A tryptophan on a helix of the DUF4911 domain-containing protein from Caldisericum exile marks the site considered here, a largely helical surface of aromatic, aliphatic and charged side chains. The binder is a nanobody. All structures and effects below are predictions from a structural model, plausible but not verified by measurement.

Target sequence: MEDLNEVKKREVVRRIKMKKEWIWFVQAIFEDTHMAAITLGDSESLTFFYDKKNEDFINEYLSKIFAFLEKEDL

Starting nanobody: QVQLQESGGGLVQPGGSLRLSCAASGSFSPDGTTGWYRQAPGKQREPVAISLGQGRTRYAEPVKGRFTISRDNAQNKVYLQMNSLKPEDTAVYYCWLFDLLLGFLSWGQGTQVTVSS

Structure prediction before any mutation:
């Protein structure tokens, strides 16, 4: 029997803002990792759901993506 | 290090077609993630197409059904076939590669696409 409350306690939920034309891009890239579930937060944000054990990977991946996005926008 | 060079742009009439090429020095993983983004004058950059692992692709909504990304791993090339071109597709087009260790690699000069009658 799965304990849904224990699963929810390990899950990290993050909302991250980005420009709307890049929403599909970030969503597509993360879908392929299988390390997080992603939903549209609003027209300018994504909500990430992932197991806390994967947080270091998620942070590193996001850092590289945002370095690309911010570098190219400046 | 992998270096990228875009080519294949030019002037074309509305409704026309172009095929962009991205040549990489060195090799990239046959399952690696790569793609194209574009920037029109006075506008911010926007993603255009992504080639993901195992032949999966994704496209920006304005180009779906008109643009097709493909890759030739034997020649270290990525292509963007652009059909039914519209004036709003006018931009400099850049390719990129994503490497989990090195991040995004997009050091090319881009290739200009101009759609005008």
């Amino acid at each position: 029997m799965e304990d849904l409350n224990e699963v929810k306690k390990r899950e990290v939920v993050r909302r991250i803002k980005m420009k709307k034309e890049w929403i599909w891009f970030v969503q597509a890239i993360f879908e392929d990792t299988h390390m997080a579930a992603i939903t549209l937060g609003d027209s300018e944000s994504l909500t990430f759901f992932y197991d806390k054990k994967n947080e270091d990977f998620i942070n590193e991946y996001l850092s590289k993506i945002f370095a690309f996005l911010e570098k190219e926008d400046l | 290090q992998v270096q990228l060079q875009e080519s294949g742009g030019g002037l074309v009439q509305p409704g026309g077609s172009l095929r962009l090429s991205c040549a990489a020095s060195g090799s990239f993983s046959p399952d690696g993630t790569t793609g194209w983004y574009r920037q029109a004058p006075g506008k911010q950059r926007e993603p255009v197409a992504i080639s993901l692992g195992q032949g999966r692709t994704r496209y920006a909504e304005p180009v779906k059904g008109r643009f097709t990304i493909s890759r030739d791993n034997a020649q270290n090339k990525v292509y963007l076939q652009m059909n039914s071109l519209k004036p709003e597709d006018t931009a400099v087009y850049y390719c990129w590669l994503f490497d989990l260790l090195l991040g995004f690699l997009s050091w090319g000069q881009g290739t200009q696409v101009t759609v005008s009658s």

Numbering is sequential along each chain and follows no antibody scheme. Substitutions are always in the binder, and each trial modifies the best design so far, called the template. Initially, the binder's CDR2 loop meets target Trp24, Phe25, Ala28, Glu31 and Asp32, while CDR3 lies mainly along target Tyr61, Lys64, Ile65 and Phe68.

## Trial 1: G53E/R58F/L101Y

Binder Arg58 rests on target Trp24 and Ala28 and forms a salt bridge with Glu31. Gly53 and Leu101 only graze target Asp32 and Lys64, respectively. The model indicates impaired binding. No reliable pose emerges, but losing the salt bridge and adding a carboxylate near Asp32 may both disagree with this acidic patch.

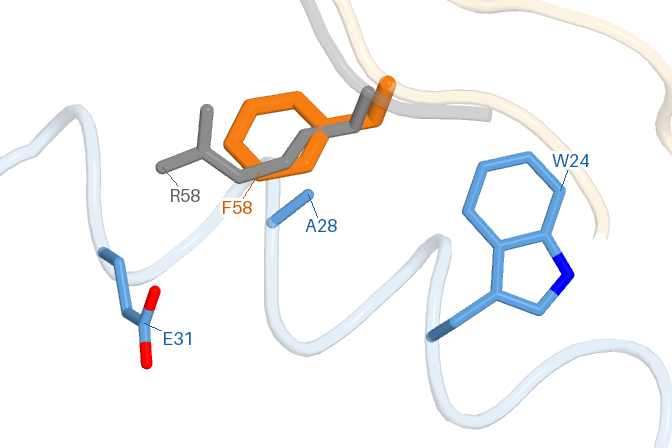
R58F beside target Trp24, Ala28 and Glu31, with the old side chain gray, the new one orange and target residues blue. These views use one predicted model apiece and draw its polar contacts as dashes; only those that persist from model to model count as bonds in the text.

## Trial 2: G53V/L102R/F104E

Binder Phe104 lies against target Phe25, Ile29, Lys64, Ile65 and Phe68, whereas Gly53 and Leu102 make only glancing contacts. With these substitutions, binding is predicted to be poorer. Val53 meets target Asp32, Arg102 has no stable partner, and Glu104 merely brushes target Lys64. Stripping an aromatic ring from the hydrophobic patch is the likely cost, even though binder Leu105 now reaches Phe68.

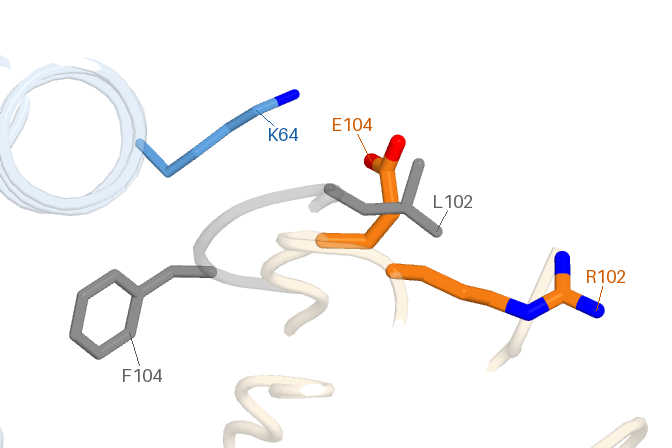
F104E/L102R near target Lys64, with the old binder overlaid on the new pose.

## Trial 3: I50Y/Y59F/F98I

Binder Ile50 sits on target Trp24 and Phe25, Tyr59 grazes Trp24, and Phe98 contacts target Tyr61 and Lys64. The predicted consequence is greatly weakened binding. The complex cannot be placed with confidence. Tyrosine may be too large for position 50, and isoleucine may cover Tyr61 less well than a ring does.

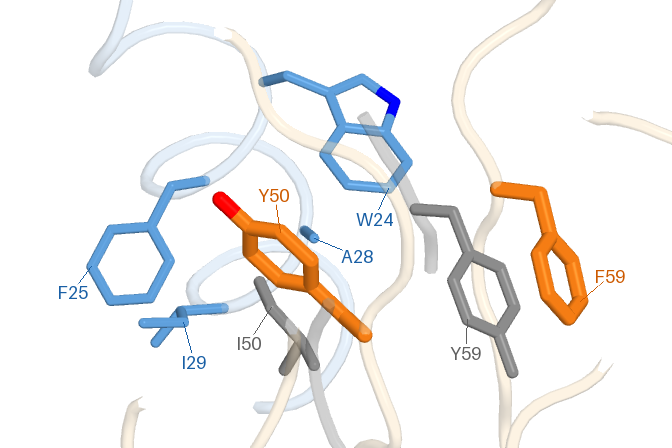
I50Y/Y59F with target Trp24, Phe25, Ala28 and Ile29.

## Trial 4: I50Y/L101I/F104M

Binder Ile50 and Phe104 both touch target Phe25 and its neighbours, while Leu101 skims target Lys64. After the substitutions, the binder is expected to lose affinity relative to the template. There is no dependable pose to inspect. Crowding at position 50 is again possible, but cannot be separated from loss of the ring at 104.

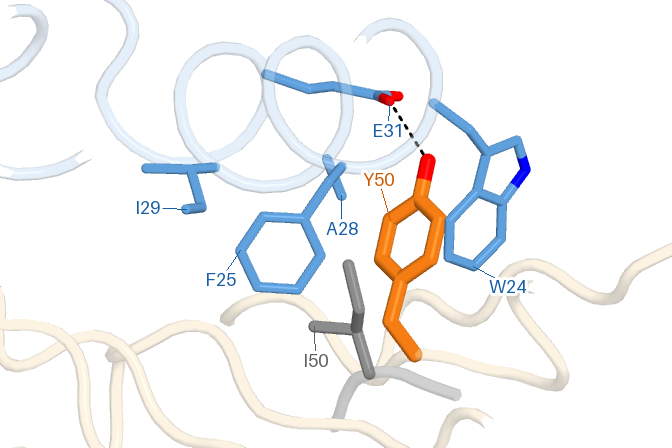
I50Y among target Trp24, Phe25, Ala28, Ile29 and Glu31.

## Trial 5: Q54S/L105F

Neither Gln54 nor Leu105 of the binder holds a lasting contact with the target. When Q54S/L105F is modelled, the complex is stabilized, and this design becomes the template. In a shifted pose, Ser54 hydrogen-bonds to target Asp32 through both backbone and side chain, and Phe105 settles against target Phe25, Ile65 and Phe68. A short hydroxyl suits a carboxylate and a phenyl ring suits a hydrophobic cluster, so either or both may contribute.

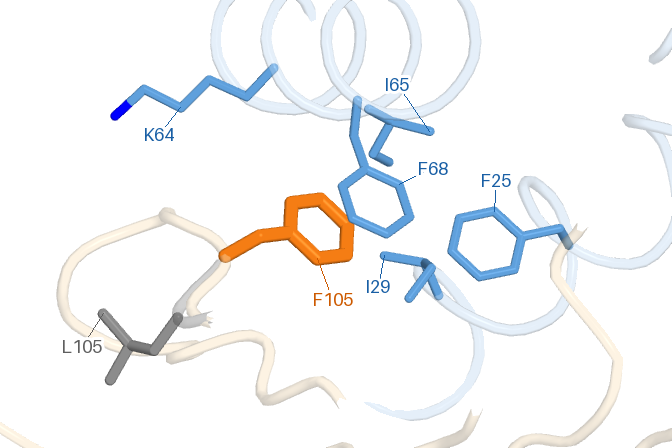
L105F near target Phe25, Ile65 and Phe68, with the old binder overlaid on the new pose.

## Trial 6: I50N/G53Y/Y59E

Binder Ile50 contacts target Trp24 and Phe25, the Gly53 backbone bonds to target Asp32, and Tyr59 skims Trp24. The model indicates severely impaired binding. Asn50 hydrogen-bonds to Trp24 but leaves Phe25, Tyr53 loses the backbone bond, and Glu59 remains peripheral. The pose moves, detaching binder Tyr37 and Arg45 from target Phe68. The new polar bond probably cannot repay this lost packing.

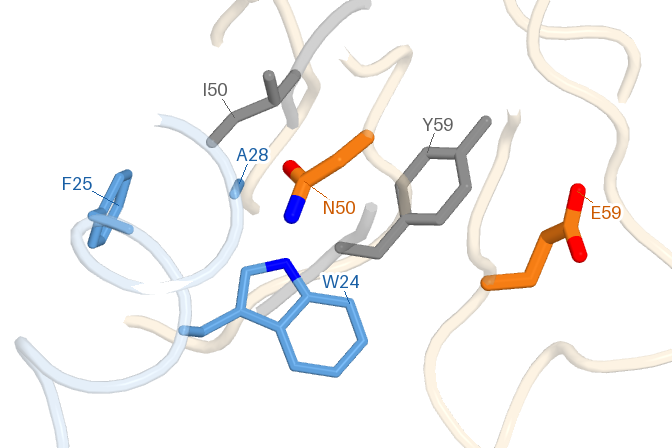
I50N/Y59E beside target Trp24, Phe25 and Ala28.

## Trial 7: I50P/G53A/F105Y

Binder Ile50 and Gly53 are replaced along with Phe105, which lies on target Phe25, Ile65 and Phe68. Binding is predicted to be poorer. Pro50 and Ala53 keep their predecessors' contacts, but Tyr105 no longer engages the target. Its hydroxyl may be costly to bury among nonpolar groups, although proline could also strain the binder's backbone.

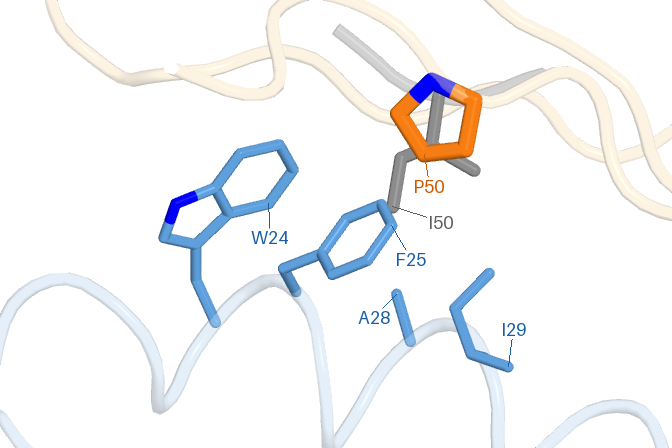
I50P with target Trp24, Phe25, Ala28 and Ile29.

## Trial 8: I50N/G53R/S54D

Binder Gly53 and Ser54 both hydrogen-bond to target Asp32, and Ile50 covers target Trp24 and Phe25. The computed consequence is much weaker binding. Arg53 retains the backbone bond, but Asp54 sets a negative charge beside Asp32, and Asn50 again abandons Phe25. Repulsion and poorer packing plausibly explain the shifted pose, which loses framework contacts with target Lys19 and Phe68.

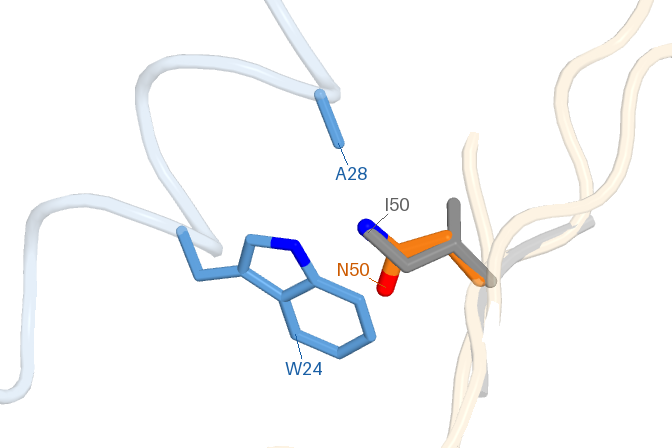
I50N near target Trp24 and Ala28, with the old binder overlaid on the new pose.

## Trial 9: T33N/I50M/L52I

Binder Thr33 grazes target Ile29, Ile50 meets target Trp24 and Phe25, and Leu52 lies along target Glu31 and Asp32. A large loss in affinity relative to the template is expected. Asn33 rests on Ile29, Met50 keeps both aromatic partners, and Ile52 trades Glu31 for target Ala28. These local changes explain little. The cost may lie in a displaced pose that breaks framework contacts with target Lys19 and Phe68.

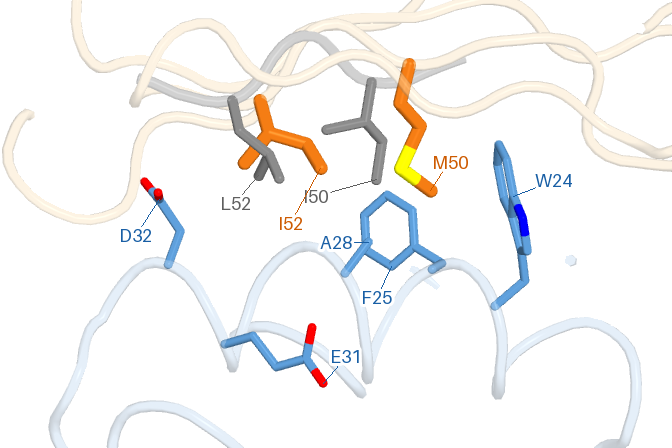
I50M/L52I with target Trp24, Phe25, Ala28, Glu31 and Asp32.

## Trial 10: R58Y/L102R/G103I

Binder Arg58 spans target Trp24 and Ala28 and pairs with Glu31. Leu102 has no stable partner, and Gly103 offers a backbone hydrogen bond to target Lys64. In the model, the substitutions stabilize the complex, and all are carried into the template. Tyr58 keeps the same partners, replacing the salt bridge with packing and a hydrogen bond. Ile103 reaches target Phe57, Glu60 and Tyr61, while Arg102 stays unengaged. Additional buried surface at 58 and 103 is a plausible source of the gain.

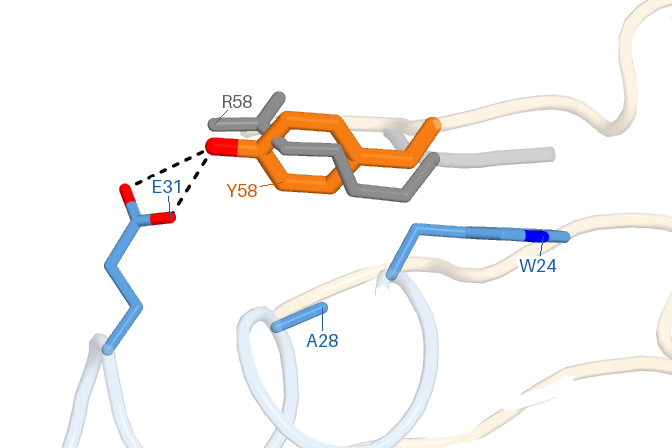
R58Y beside target Trp24, Ala28 and Glu31.

## Trial 11: L52M/L100F

Binder Leu52 now touches target Ala28, Glu31 and Asp32, and Leu100 lies against target Asp32 and Tyr61. The model indicates strongly impaired binding. Met52 loses Glu31, and Phe100 exchanges Asp32 for target Thr33 while keeping Tyr61. Binder Tyr58 and Phe98 also lose some packing, suggesting that the longer or bulkier replacements disturb a close fit.

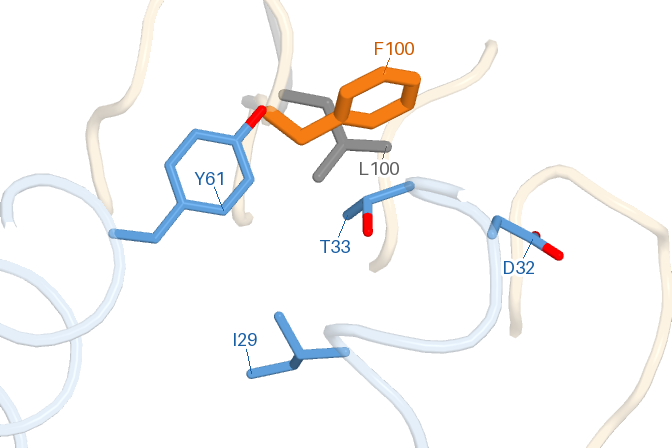
L100F among target Ile29, Asp32, Thr33 and Tyr61.

## Trial 12: I50L/L100G

Binder Ile50 contacts target Trp24, Phe25 and Ala28, and Leu100 supplements its packing with a backbone bond to target Tyr61. With both replaced, binding is predicted to be far poorer. Leu50 loses Ala28, and Gly100 disengages altogether. Glycine removes nonpolar surface and may loosen CDR3, while leucine's different branching may fit position 50 less well.

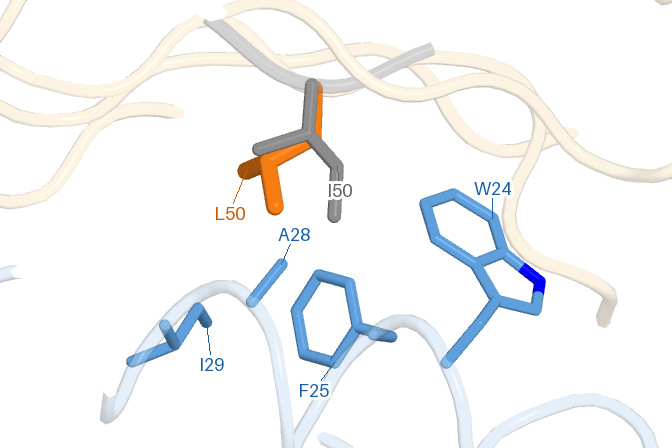
I50L with target Trp24, Phe25, Ala28 and Ile29.

## Trial 13: L100A/I103V

Binder Leu100 and Ile103 share target Tyr61, the former also touching target Asp32 and the latter target Phe57 and Glu60. The predicted consequence is sharply weakened binding. Ala100 retains only the backbone bond, and Val103 gains target Lys64 but falls short of Phe57. Side-chain reach appears to matter here, since both replacements are nonpolar but smaller.

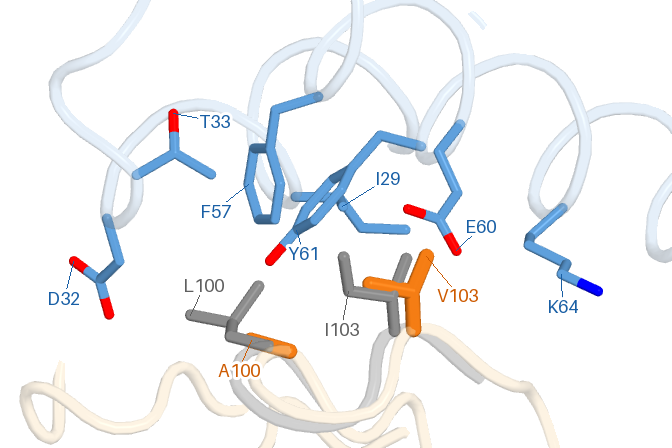
L100A/I103V near target Asp32, Phe57, Glu60, Tyr61 and Lys64.

## Trial 14: T33G/R56H/I103Q

Binder Thr33 skims target Ile29, Arg56 forms a salt bridge with target Glu31, and Ile103 covers target Phe57, Glu60 and Tyr61. The variant is expected to show much lower affinity than the template. Gly33 and His56 make no lasting contact, and Gln103 lies on target Glu60 and Lys64, away from both rings. Losing an ion pair together with hydrophobic packing probably accounts for the decline.

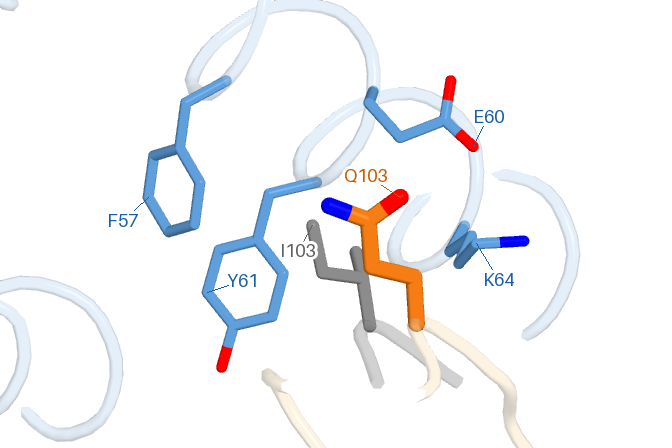
I103Q beside target Phe57, Glu60, Tyr61 and Lys64.

## Trial 15: I50L/F98M/F105V

Binder Phe98 contacts target Ile29, Tyr61, Lys64 and Ile65, Phe105 contacts target Phe25, Ile65 and Phe68, and Ile50 sits by target Trp24. When modelled, the complex is greatly destabilized. Met98 keeps only Ile29 and Tyr61, Val105 loses its hold, and Leu50 trades target Ala28 for Ile29. Without the two rings, the target's hydrophobic centre is probably poorly covered.

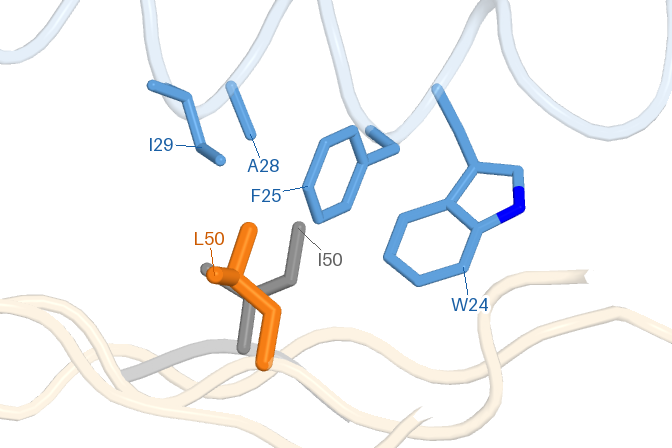
I50L near target Trp24, Phe25, Ala28 and Ile29.

## Trial 16: L52R/Y58K

Binder Leu52 and Tyr58 together cover target Trp24, Ala28, Glu31 and Asp32. The model indicates heavily impaired binding. Arg52 gains a salt bridge to Glu31, but Lys58 keeps only Trp24, and binder Ser54 loses its bonds to Asp32. Complementary charge apparently cannot replace close packing and well-placed hydrogen bonds.

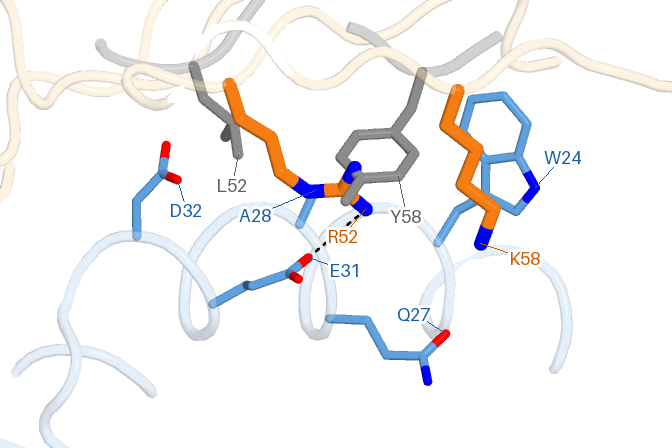
L52R/Y58K with target Trp24, Gln27, Ala28, Glu31 and Asp32.

## Trial 17: I50T/G53V/F104E

Binder Ile50 touches target Trp24, Phe25 and Ala28, Gly53 bonds to target Asp32, and Phe104 has no persistent contact in this template. Binding is predicted to be better, and the variant becomes the template. Thr50, β-branched like isoleucine, keeps the same partners. Val53 adds packing on Asp32 to the backbone bond, and Glu104 forms a salt bridge with target Lys64.

G53V and F104E were also part of the unfavourable trial 2. The likely difference is that binder Phe105 now covers much of the patch once held by Phe104, freeing position 104 for a charge. The individual contributions remain unresolved.

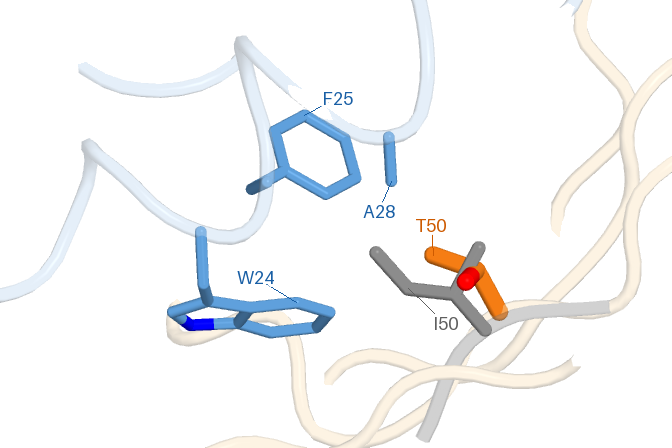
I50T beside target Trp24, Phe25 and Ala28.

## Trial 18: Y58K/W96E/E104S

Binder Trp96 rests on target Phe25, Ile29 and Phe68, Tyr58 spans target Trp24, Ala28 and Glu31, and Glu104 pairs with target Lys64. A large loss in affinity is expected, so the template stands. No trustworthy pose results. A carboxylate facing the hydrophobic centre is a likely liability, compounded by removal of the tyrosine ring and the salt bridge.

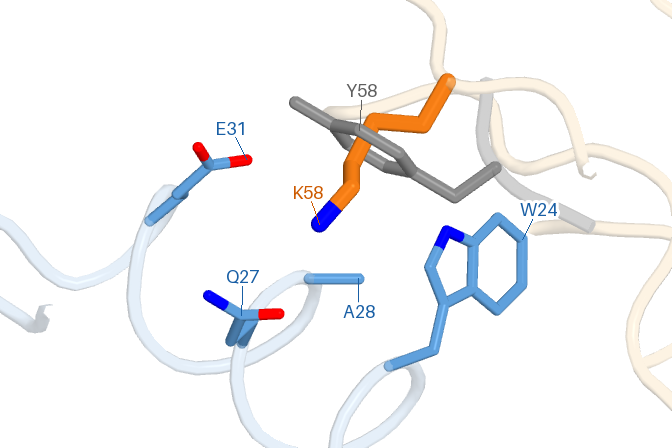
Y58K with target Trp24, Gln27, Ala28 and Glu31.

## The final design and the target's preferences

The best design is that of trial 17, which carries I50T/G53V/Q54S/R58Y/L102R/G103I/F104E/L105F. It is predicted to bind far better than the starting nanobody, and its interface is modelled with confidence.

Final sequence: QVQLQESGGGLVQPGGSLRLSCAASGSFSPDGTTGWYRQAPGKQREPVATSLVSGRTYYAEPVKGRFTISRDNAQNKVYLQMNSLKPEDTAVYYCWLFDLLRIEFSWGQGTQVTVSS

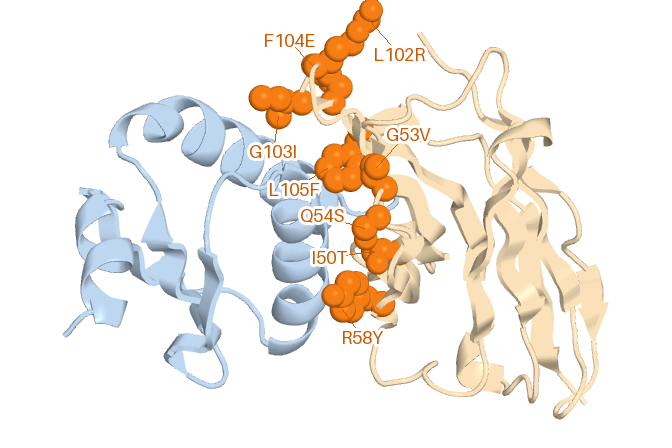
The whole final complex, with the target pale blue, the binder pale orange and side chains that differ from the start as orange spheres.

The predictions favour aromatic side chains at binder positions 96, 98 and 105, covering target Phe25, Ile29, Tyr61, Ile65 and Phe68, with full-sized aliphatic residues such as Leu52, Leu100 and Ile103 around them. Position 50 fares best with a β-branched residue, threonine or isoleucine. Framework residues Tyr37, Gln44, Arg45 and Pro47 extend the interface, and poses that pull Tyr37 and Arg45 from target Phe68 fare badly.

At the polar margins, the model favours binder Arg56 and Tyr58 against target Glu31, a backbone bond from position 53 to target Asp32, and Glu104 against target Lys64, provided that Phe105 covers the hydrophobic patch. Ser54 and Arg102 are retained but make no steady contact in the final complex.

Because substitutions were always made in groups, preferences at single positions are inferences. Within that limit, the predictions argue against acidic residues at 54 or 96, tyrosine or asparagine at 50, lysine at 58, shorter side chains at 100 and 103, and tyrosine or valine in place of Phe105.